Minibinder mutations against a putative colanic acid biosynthesis acetyltransferase

The binder covered a largely hydrophobic surface of a bacterial putative colanic acid biosynthesis acetyltransferase. This surface ran from an N-terminal helix rich in aromatic residues and leucines, across a tryptophan-bearing loop and short helical turn, to neighboring strands, with arginines along the way. The binder, 73 residues long, lay against it with two helices.

Target sequence: MHAWRRFLLRCFGARIGTGAHPYPKCRVWAPWNLVMGAHSCLADHVDCYSVAPITIGAYATVSQYSYLCAATHDYSADDFALRPKPITIGARAWVAADAFVGPGVTVGEGAVVGARASVFKDVPAWAVVGGNPARFLKWRVIRDGTTERS

Starting binder sequence: SVEEEFEEGLELFMEIVKNSFKGAREILKMLEEAGASEEAKQKIRDQMVLIAPTAMRILEMMIKEYEEKKAAQ

Backbone model:
Amino acid sequence: MHAWRRFLLRCFGARIGTGAHPYPKCRVWAPWNLVMGAHSCLADHVDCYSVAPITIGAYATVSQYSYLCAATHDYSADDFALRPKPITIGARAWVAADAFVGPGVTVGEGAVVGARASVFKDVPAWAVVGGNPARFLKWRVIRDGTTERS
Amino acid sequence: SVEEEFEEGLELFMEIVKNSFKGAREILKMLEEAGASEEAKQKIRDQMVLIAPTAMRILEMMIKEYEEKKAAQ
């Protein structure tokens, strides 16, 4: 089913890299605004609110129930207008389950957004952030699981 | 089965078509509210116009493949 979904999304204008996994139950609102890099993943129940461009870098994972929200209301404007702003998820980044990524945010290469985090500002490459609002927790360590630096 | 595979593929196809229309309408609504240029709005209208013909070509392909697989059973 992944090959079929990649084909369908491409037919409607998405740029989908080889081996990307847009899971069947993820919601993509405007496929022509979506770019998925090679071997990236949008898990089931992700809401990919691509009313502005959303770019998912190669090998990046957006885990289940997360919301990529590419628009916000300008509550400082008299008309309360909805403002689209692009989102970028960097290569090898991991947006863990049930996270919110706000409009205009860049999640840097290799960064980790912790489960249930709410991200309203750019996340530096290889940073681990968490909480609501999300804050820096530590630098990401990729090891065999025997040690973690504090 | 051939029938089950067709039905699963069709379900995914219909969801993508539905969301493409919804996404185009959301974008157009946002552009109108923001006072965007007619050029910007027309670009989205042009995208929206392509959804149905694209869907029809994909559906024709799906039906042809289904009929060929059934005939080969």
């Amino acid at each position: 089913m992944h090959a079929w979904r990649r084909f369908l999304l491409r037919c409607f204008g998405a740029r989908i890299g080889t081996g990307a996994h847009p899971y069947p139950k993820c919601r993509v609102w405007a496929p022509w605004n979506l770019v998925m890099g090679a071997h990236s993943c949008l898990a089931d129940h992700v809401d990919c609110y691509s009313v502005a461009p959303i770019t998912i870098g190669a090998y990046a994972t957006v885990s289940q129930y997360s919301y990529l929200c590419a628009a916000t209301h300008d509550y400082s404007a008299d008309d309360f207008a909805l403002r689209p702003k692009p989102i970028t998820i960097g290569a090898r980044a991991w947006v863990a389950a049930d996270a919110f990524v706000g409009p205009g945010v860049t999640v840097g290469e290799g960064a980790v957004v912790g489960a249930r985090a709410s991200v309203f500002k750019d996340v530096p490459a290889w940073a681990v952030v968490g909480g609501n609002p999300a804050r820096f927790l530590k630098w990401r360590v990729i090891r065999d699981g025997t040690t973690e630096r504090s | 089965s051939v029938e089950e595979e067709f039905e699963e593929g069709l379900e995914l196809f219909m969801e993508i078509v539905k969301n493409s229309f919804k996404g185009a309408r959301e974008i157009l609504k946002m552009l109108e509210e923001a006072g965007a240029s007619e050029e910007a709005k027309q670009k989205i209208r042009d995208q929206m116009v392509l959804i149905a013909p694209t869907a029809m070509r994909i559906l024709e392909m799906m039906i042809k493949e289904y009929e060929e697989k059934k005939a080969a059973q």

All structures and outcomes here came from a structural model and remain predictions, unverified by measurement. Each variant was made from the incumbent, the best design up to that point, and compared with it.

The first variant combined I27L in helix 1 with A55L in helix 2. Binder I27 had rested against target W32 and V51, while A55 had grazed target F12. The predicted effect was strongly negative, and the binder could not be placed reliably. A change in branching at 27 or extra bulk at 55 may have spoiled the fit, but the two were not separated.

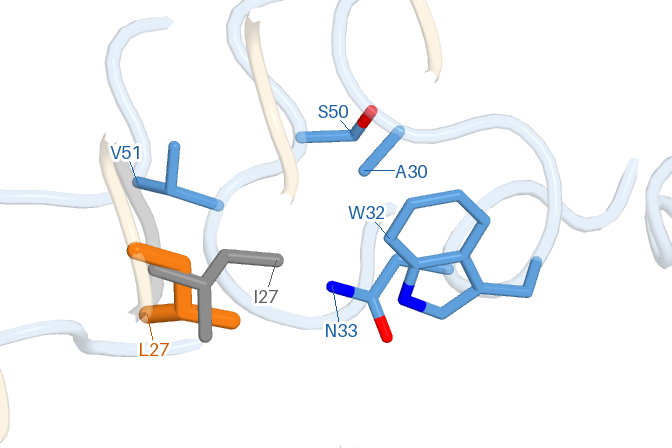
Binder mutation I27L, overlaid on the earlier design's pose, with the old side chain in gray, the new one in orange and target A30, W32, N33, S50 and V51 in blue. Only one of the repeated predictions is pictured each time, with dashes for its possible hydrogen bonds; the discussion ignores those that don't recur across predictions.

S20M in helix 1 was paired with Q47M in helix 2. Binder S20 had lightly touched target F12, W29, P31 and W32, and Q47 had lain against W32. The calculation heavily disfavored the pair and gave no dependable binding arrangement. Methionine suits aromatic surroundings chemically, so lack of room at 20 was one possible cause, and loss of the glutamine another.

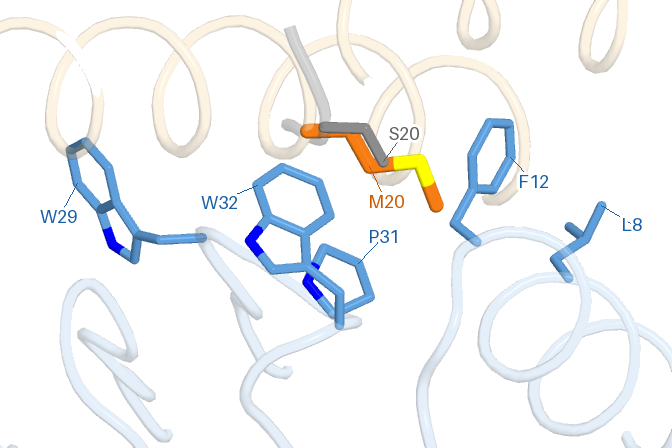
Binder mutation S20M among target L8, F12, W29, P31 and W32.

S20V changed only that serine, beside target F12, W29, P31 and W32. Predicted affinity was far lower, and no convincing complex emerged. Valine is only modestly larger than serine, but it branches close to the backbone and lacks a hydroxyl, which suggested a cramped site or a need for serine's polar group.

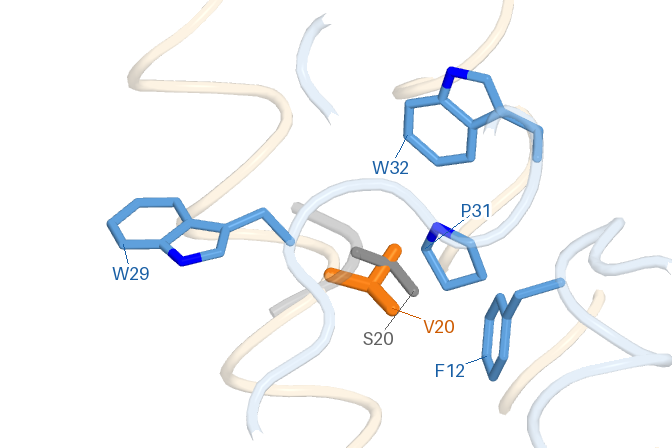
Binder mutation S20V with target F12, W29, P31 and W32.

N19A shortened a helix 1 residue that had leaned on target R27. The predicted effect was neutral, and the starting design remained the incumbent. The alanine made only glancing contact with target V28, W29 and A30, so the asparagine's packing against R27 appeared dispensable.

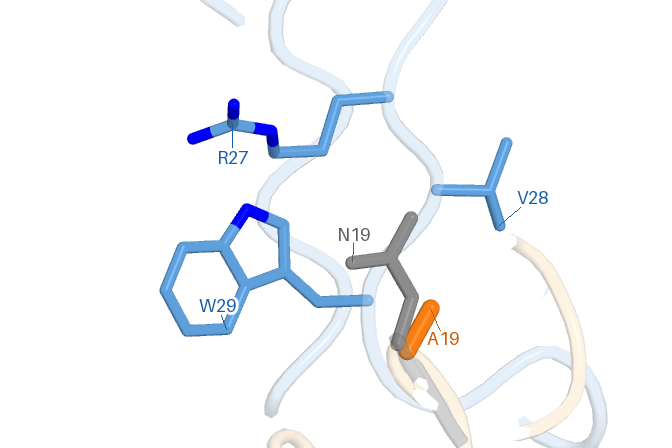
Binder mutation N19A near target R27, V28 and W29.

E26G and A34E were made together in helix 1. Binder E26 had packed against target W29 and hydrogen-bonded to Y49, while A34 had just reached target R83. This variant underperformed in silico. G26 kept no lasting contact, and E34 only brushed target L82, R83 and P84. Losing the side chain at 26 was a plausible cause, as was glycine's tendency to loosen a helix.

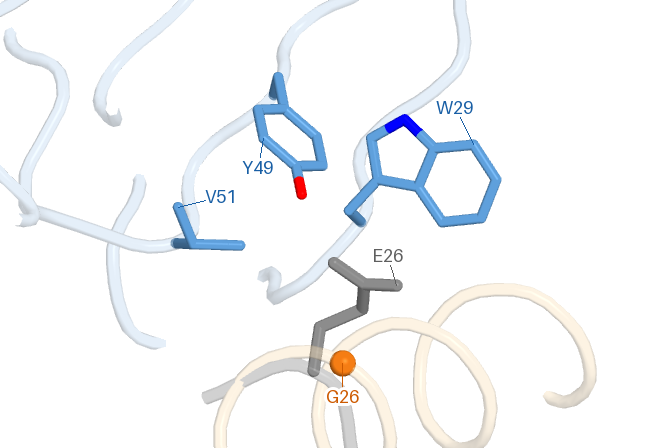
Binder mutation E26G with target W29, Y49 and V51.

S20D came with A24V, one helical turn away. Binder S20 had sat at the edge of target F12, W29, P31 and W32, and A24 had rested on W32. Predicted affinity fell sharply, leaving the binder's position uncertain. Burying a carboxylate among nonpolar rings could have been costly, and either larger side chain might have crowded W32.

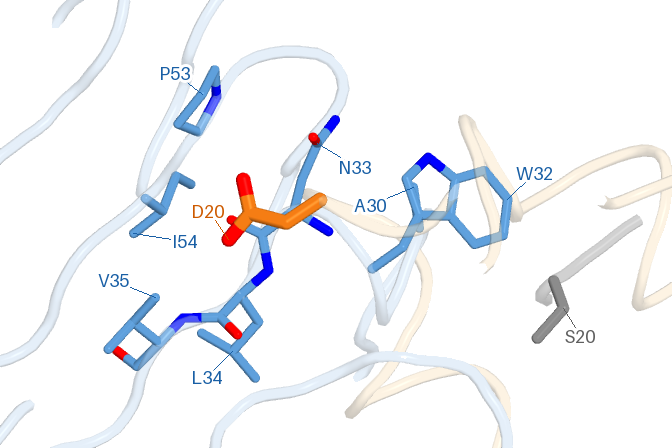
Binder mutation S20D, overlaid on the earlier design's pose, with target A30, W32, N33, L34, V35, P53 and I54.

A34E was then made alone, at the helix 1 position that had faintly contacted target R83. The calculation neither favored nor disfavored it, and it was not kept. The glutamate skimmed target A81, L82, R83 and P84 without forming a salt bridge. This pointed to E26G as the likely source of the loss when the two were combined.

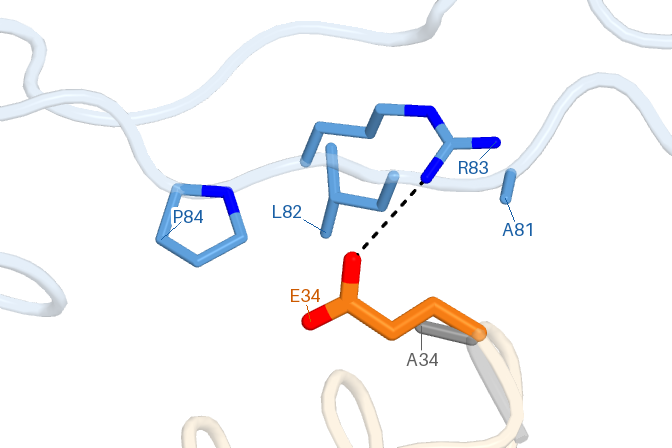
Binder mutation A34E beside target A81, L82, R83 and P84.

S20I put isoleucine in place of the serine bordering target F12, W29, P31 and W32. It underperformed by a wide margin in silico, with no trustworthy placement on the target. Methionine, valine, aspartate and isoleucine are all larger than serine, so limited space was the simplest shared explanation, although only valine and isoleucine were tested alone.

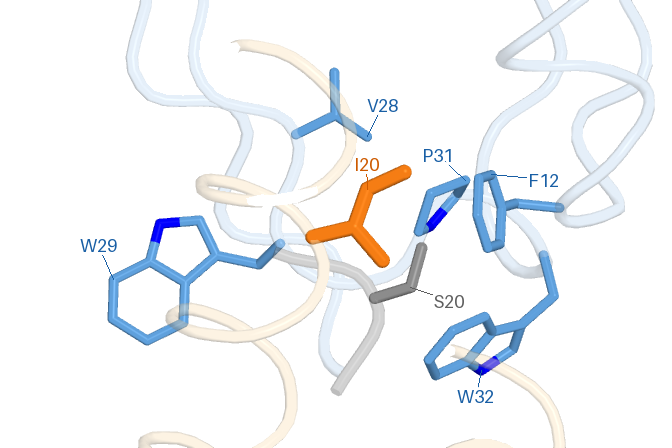
Binder mutation S20I among target F12, V28, W29, P31 and W32.

I27M and I58M replaced an isoleucine in each helix. Binder I27 had contacted target W32 and V51, and I58 had nestled against target L8, C11 and F12. The predicted effect was strongly negative, and the modelled complex was too uncertain to interpret. Flexible methionines may have filled these sites less well than the stiffer isoleucines, though either mutation could have been responsible.

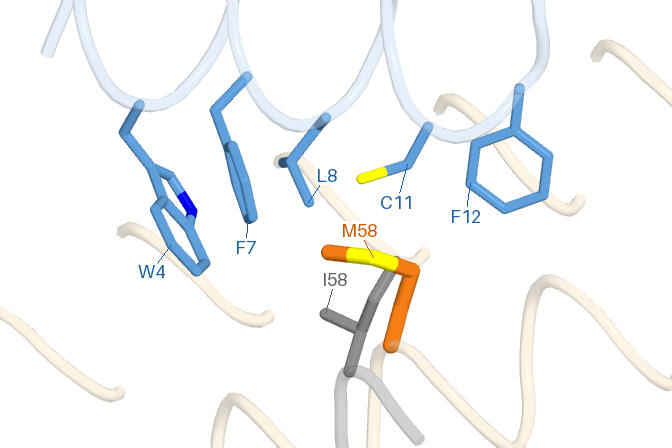
Binder mutation I58M with target W4, F7, L8, C11 and F12.

K22R exchanged one positive side chain for another where helix 1 lay against target W29. Predicted affinity was essentially unchanged, and the incumbent stayed. The arginine preserved the W29 contact but sat near the similarly charged target R27, apparently offering no net advantage over lysine.

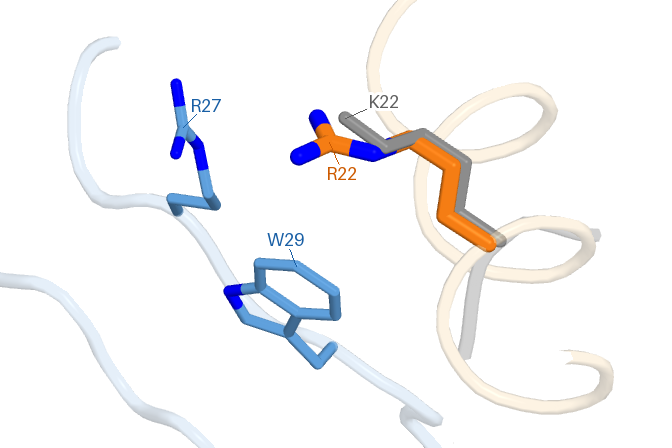
Binder mutation K22R beside target R27 and W29.

F13L and E26F were combined in helix 1. Binder F13 had pressed on target L8, and E26 had met target W29 and hydrogen-bonded to Y49. The variant ran level with the incumbent in silico and was not carried forward. L13 contacted target F12, F26 lay against target Y49, V51 and L82, and binder I58 gained a contact with target W4. New nonpolar packing may have offset the lost hydrogen bond.

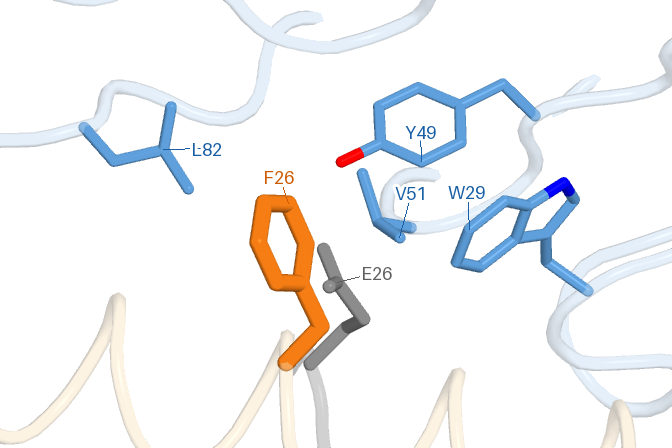
Binder mutation E26F with target W29, Y49, V51 and L82.

K22D and A24G reversed a charge and removed a methyl group in helix 1, where binder K22 had rested on target W29 and A24 on target W32. The calculation favored this variant, which became the incumbent. D22 formed a salt bridge with target R27, while G24 only grazed W32. Elsewhere, binder E26 gained packing against target Y49, and binder K18 came near the like charge of R27. Charge pairing and extra room beside W32 were both plausible reasons, but neither mutation was tested alone.

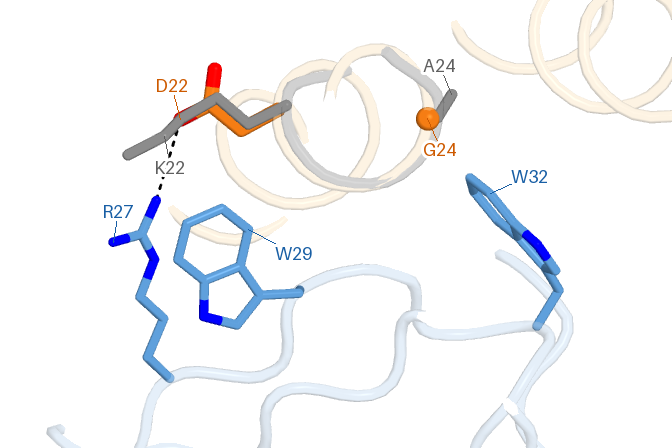
Binder mutations K22D and A24G with target R27, W29 and W32.

L12I and E26I were added to that helix 1 background. Binder L12 had touched target M1, W4 and P24, and E26 had packed against target W29, Y49 and V51, with a hydrogen bond to Y49. The predicted effect was negligible, and neither mutation was retained. I12 contacted target M1, W4 and R5, I26 kept W29 and V51, and the salt bridge from binder D22 to target R27 disappeared. Either the new packing compensated, or those polar links contributed little.

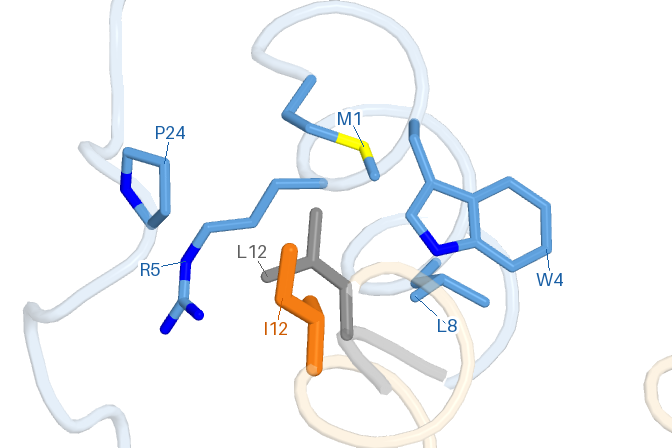
Binder mutation L12I near target M1, W4, R5, L8 and P24.

L12E placed a negative charge where the helix 1 leucine had lain against target M1, W4 and P24. Predicted affinity was higher, and L12E joined K22D and A24G in the incumbent. The glutamate packed against target W4, R5 and P24 and formed a salt bridge with R5. Its methylene groups probably preserved much of leucine's packing while its carboxylate added a complementary charge.

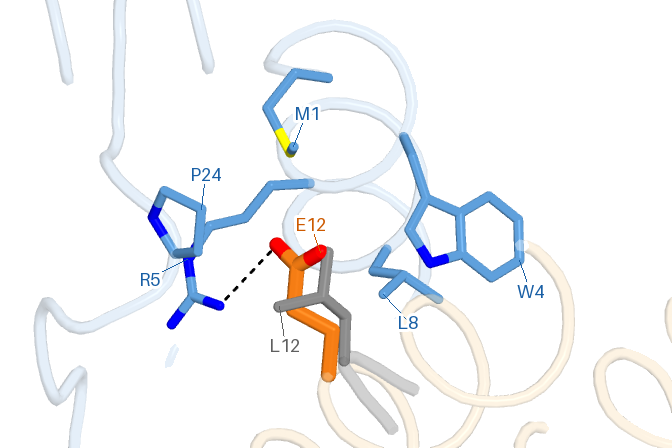
Binder mutation L12E near target M1, W4, R5, L8 and P24.

G9Q in helix 1 accompanied K41I in helix 2. Binder G9 had hydrogen-bonded through its backbone to target W4, whereas K41 had made no persistent contact with the target. The calculation showed no real preference, so the incumbent stood. Q9 kept the backbone bond and added packing against W4, and I41 stayed off the interface. The contacts did not explain why the added packing brought no gain.

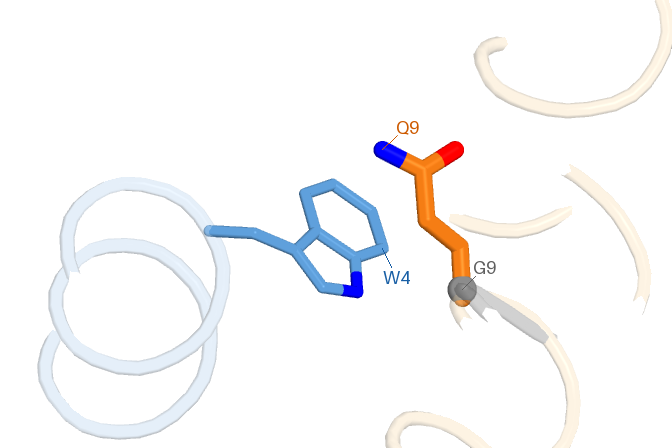
Binder mutation G9Q beside target W4.

K18R and G24N altered helix 1, where binder K18 had sat near the positive charge of target R27 and G24 had lightly met target W32. The variant was strongly disfavored by the calculation, which found no reliable way to seat it. Asparagine may have crowded W32, as valine at 24 might have done earlier, but both came with another mutation, and a role for K18R could not be excluded.

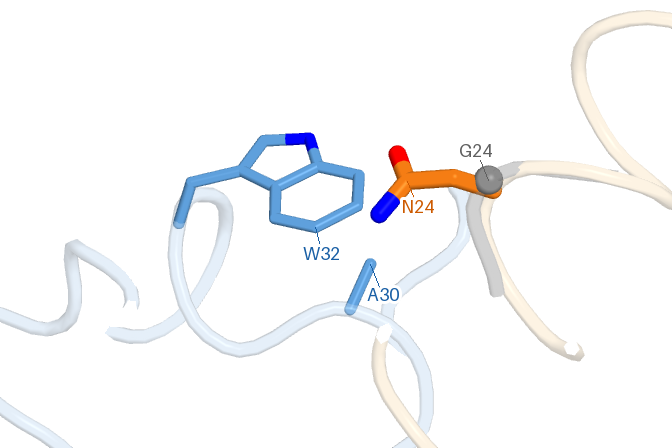
Binder mutation G24N, overlaid on the earlier design's pose, with target A30 and W32.

The best design overall carried L12E, K22D and A24G. It far outperformed the starting design in silico, and its interface was modelled with confidence. In that model, binder E15 also formed a salt bridge with target R5, and binder N19 hydrogen-bonded to target R27.

Final binder sequence: SVEEEFEEGLEEFMEIVKNSFDGGREILKMLEEAGASEEAKQKIRDQMVLIAPTAMRILEMMIKEYEEKKAAQ

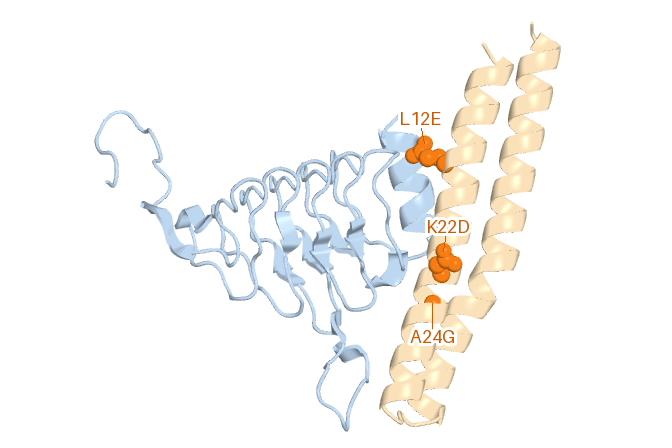
The whole final complex, with the target in pale blue, the binder in pale orange and the side chains that differ from the start as orange spheres.

For this target, the predictions favored a closely fitted hydrophobic interface. Binder F13, I16 and V17 in helix 1, with I51, T54, I58, M61 and M62 in helix 2, covered the target's N-terminal helix, while binder I27 and M30 covered target W32, V51, L82 and P84. Backbone hydrogen bonds joined binder G9 to target W4 and binder G23 to target W29. Many of these positions were never varied, so their importance was inferred from contacts alone.

Around that core, the favored design offered acidic side chains at binder positions 12 and 22, facing target R5 and R27, and very small residues near target W32, with serine at 20 and glycine at 24. Position 26 appeared to need a substantial side chain, either glutamate or a hydrophobic one, while 9, 19, 34 and 41 tolerated the mutations tried. The predictions argued most clearly against enlarging binder S20. With less certainty, because the mutations came in pairs, they also argued against anything larger than alanine at 24, glycine at 26, and replacing the isoleucines at 27 and 58.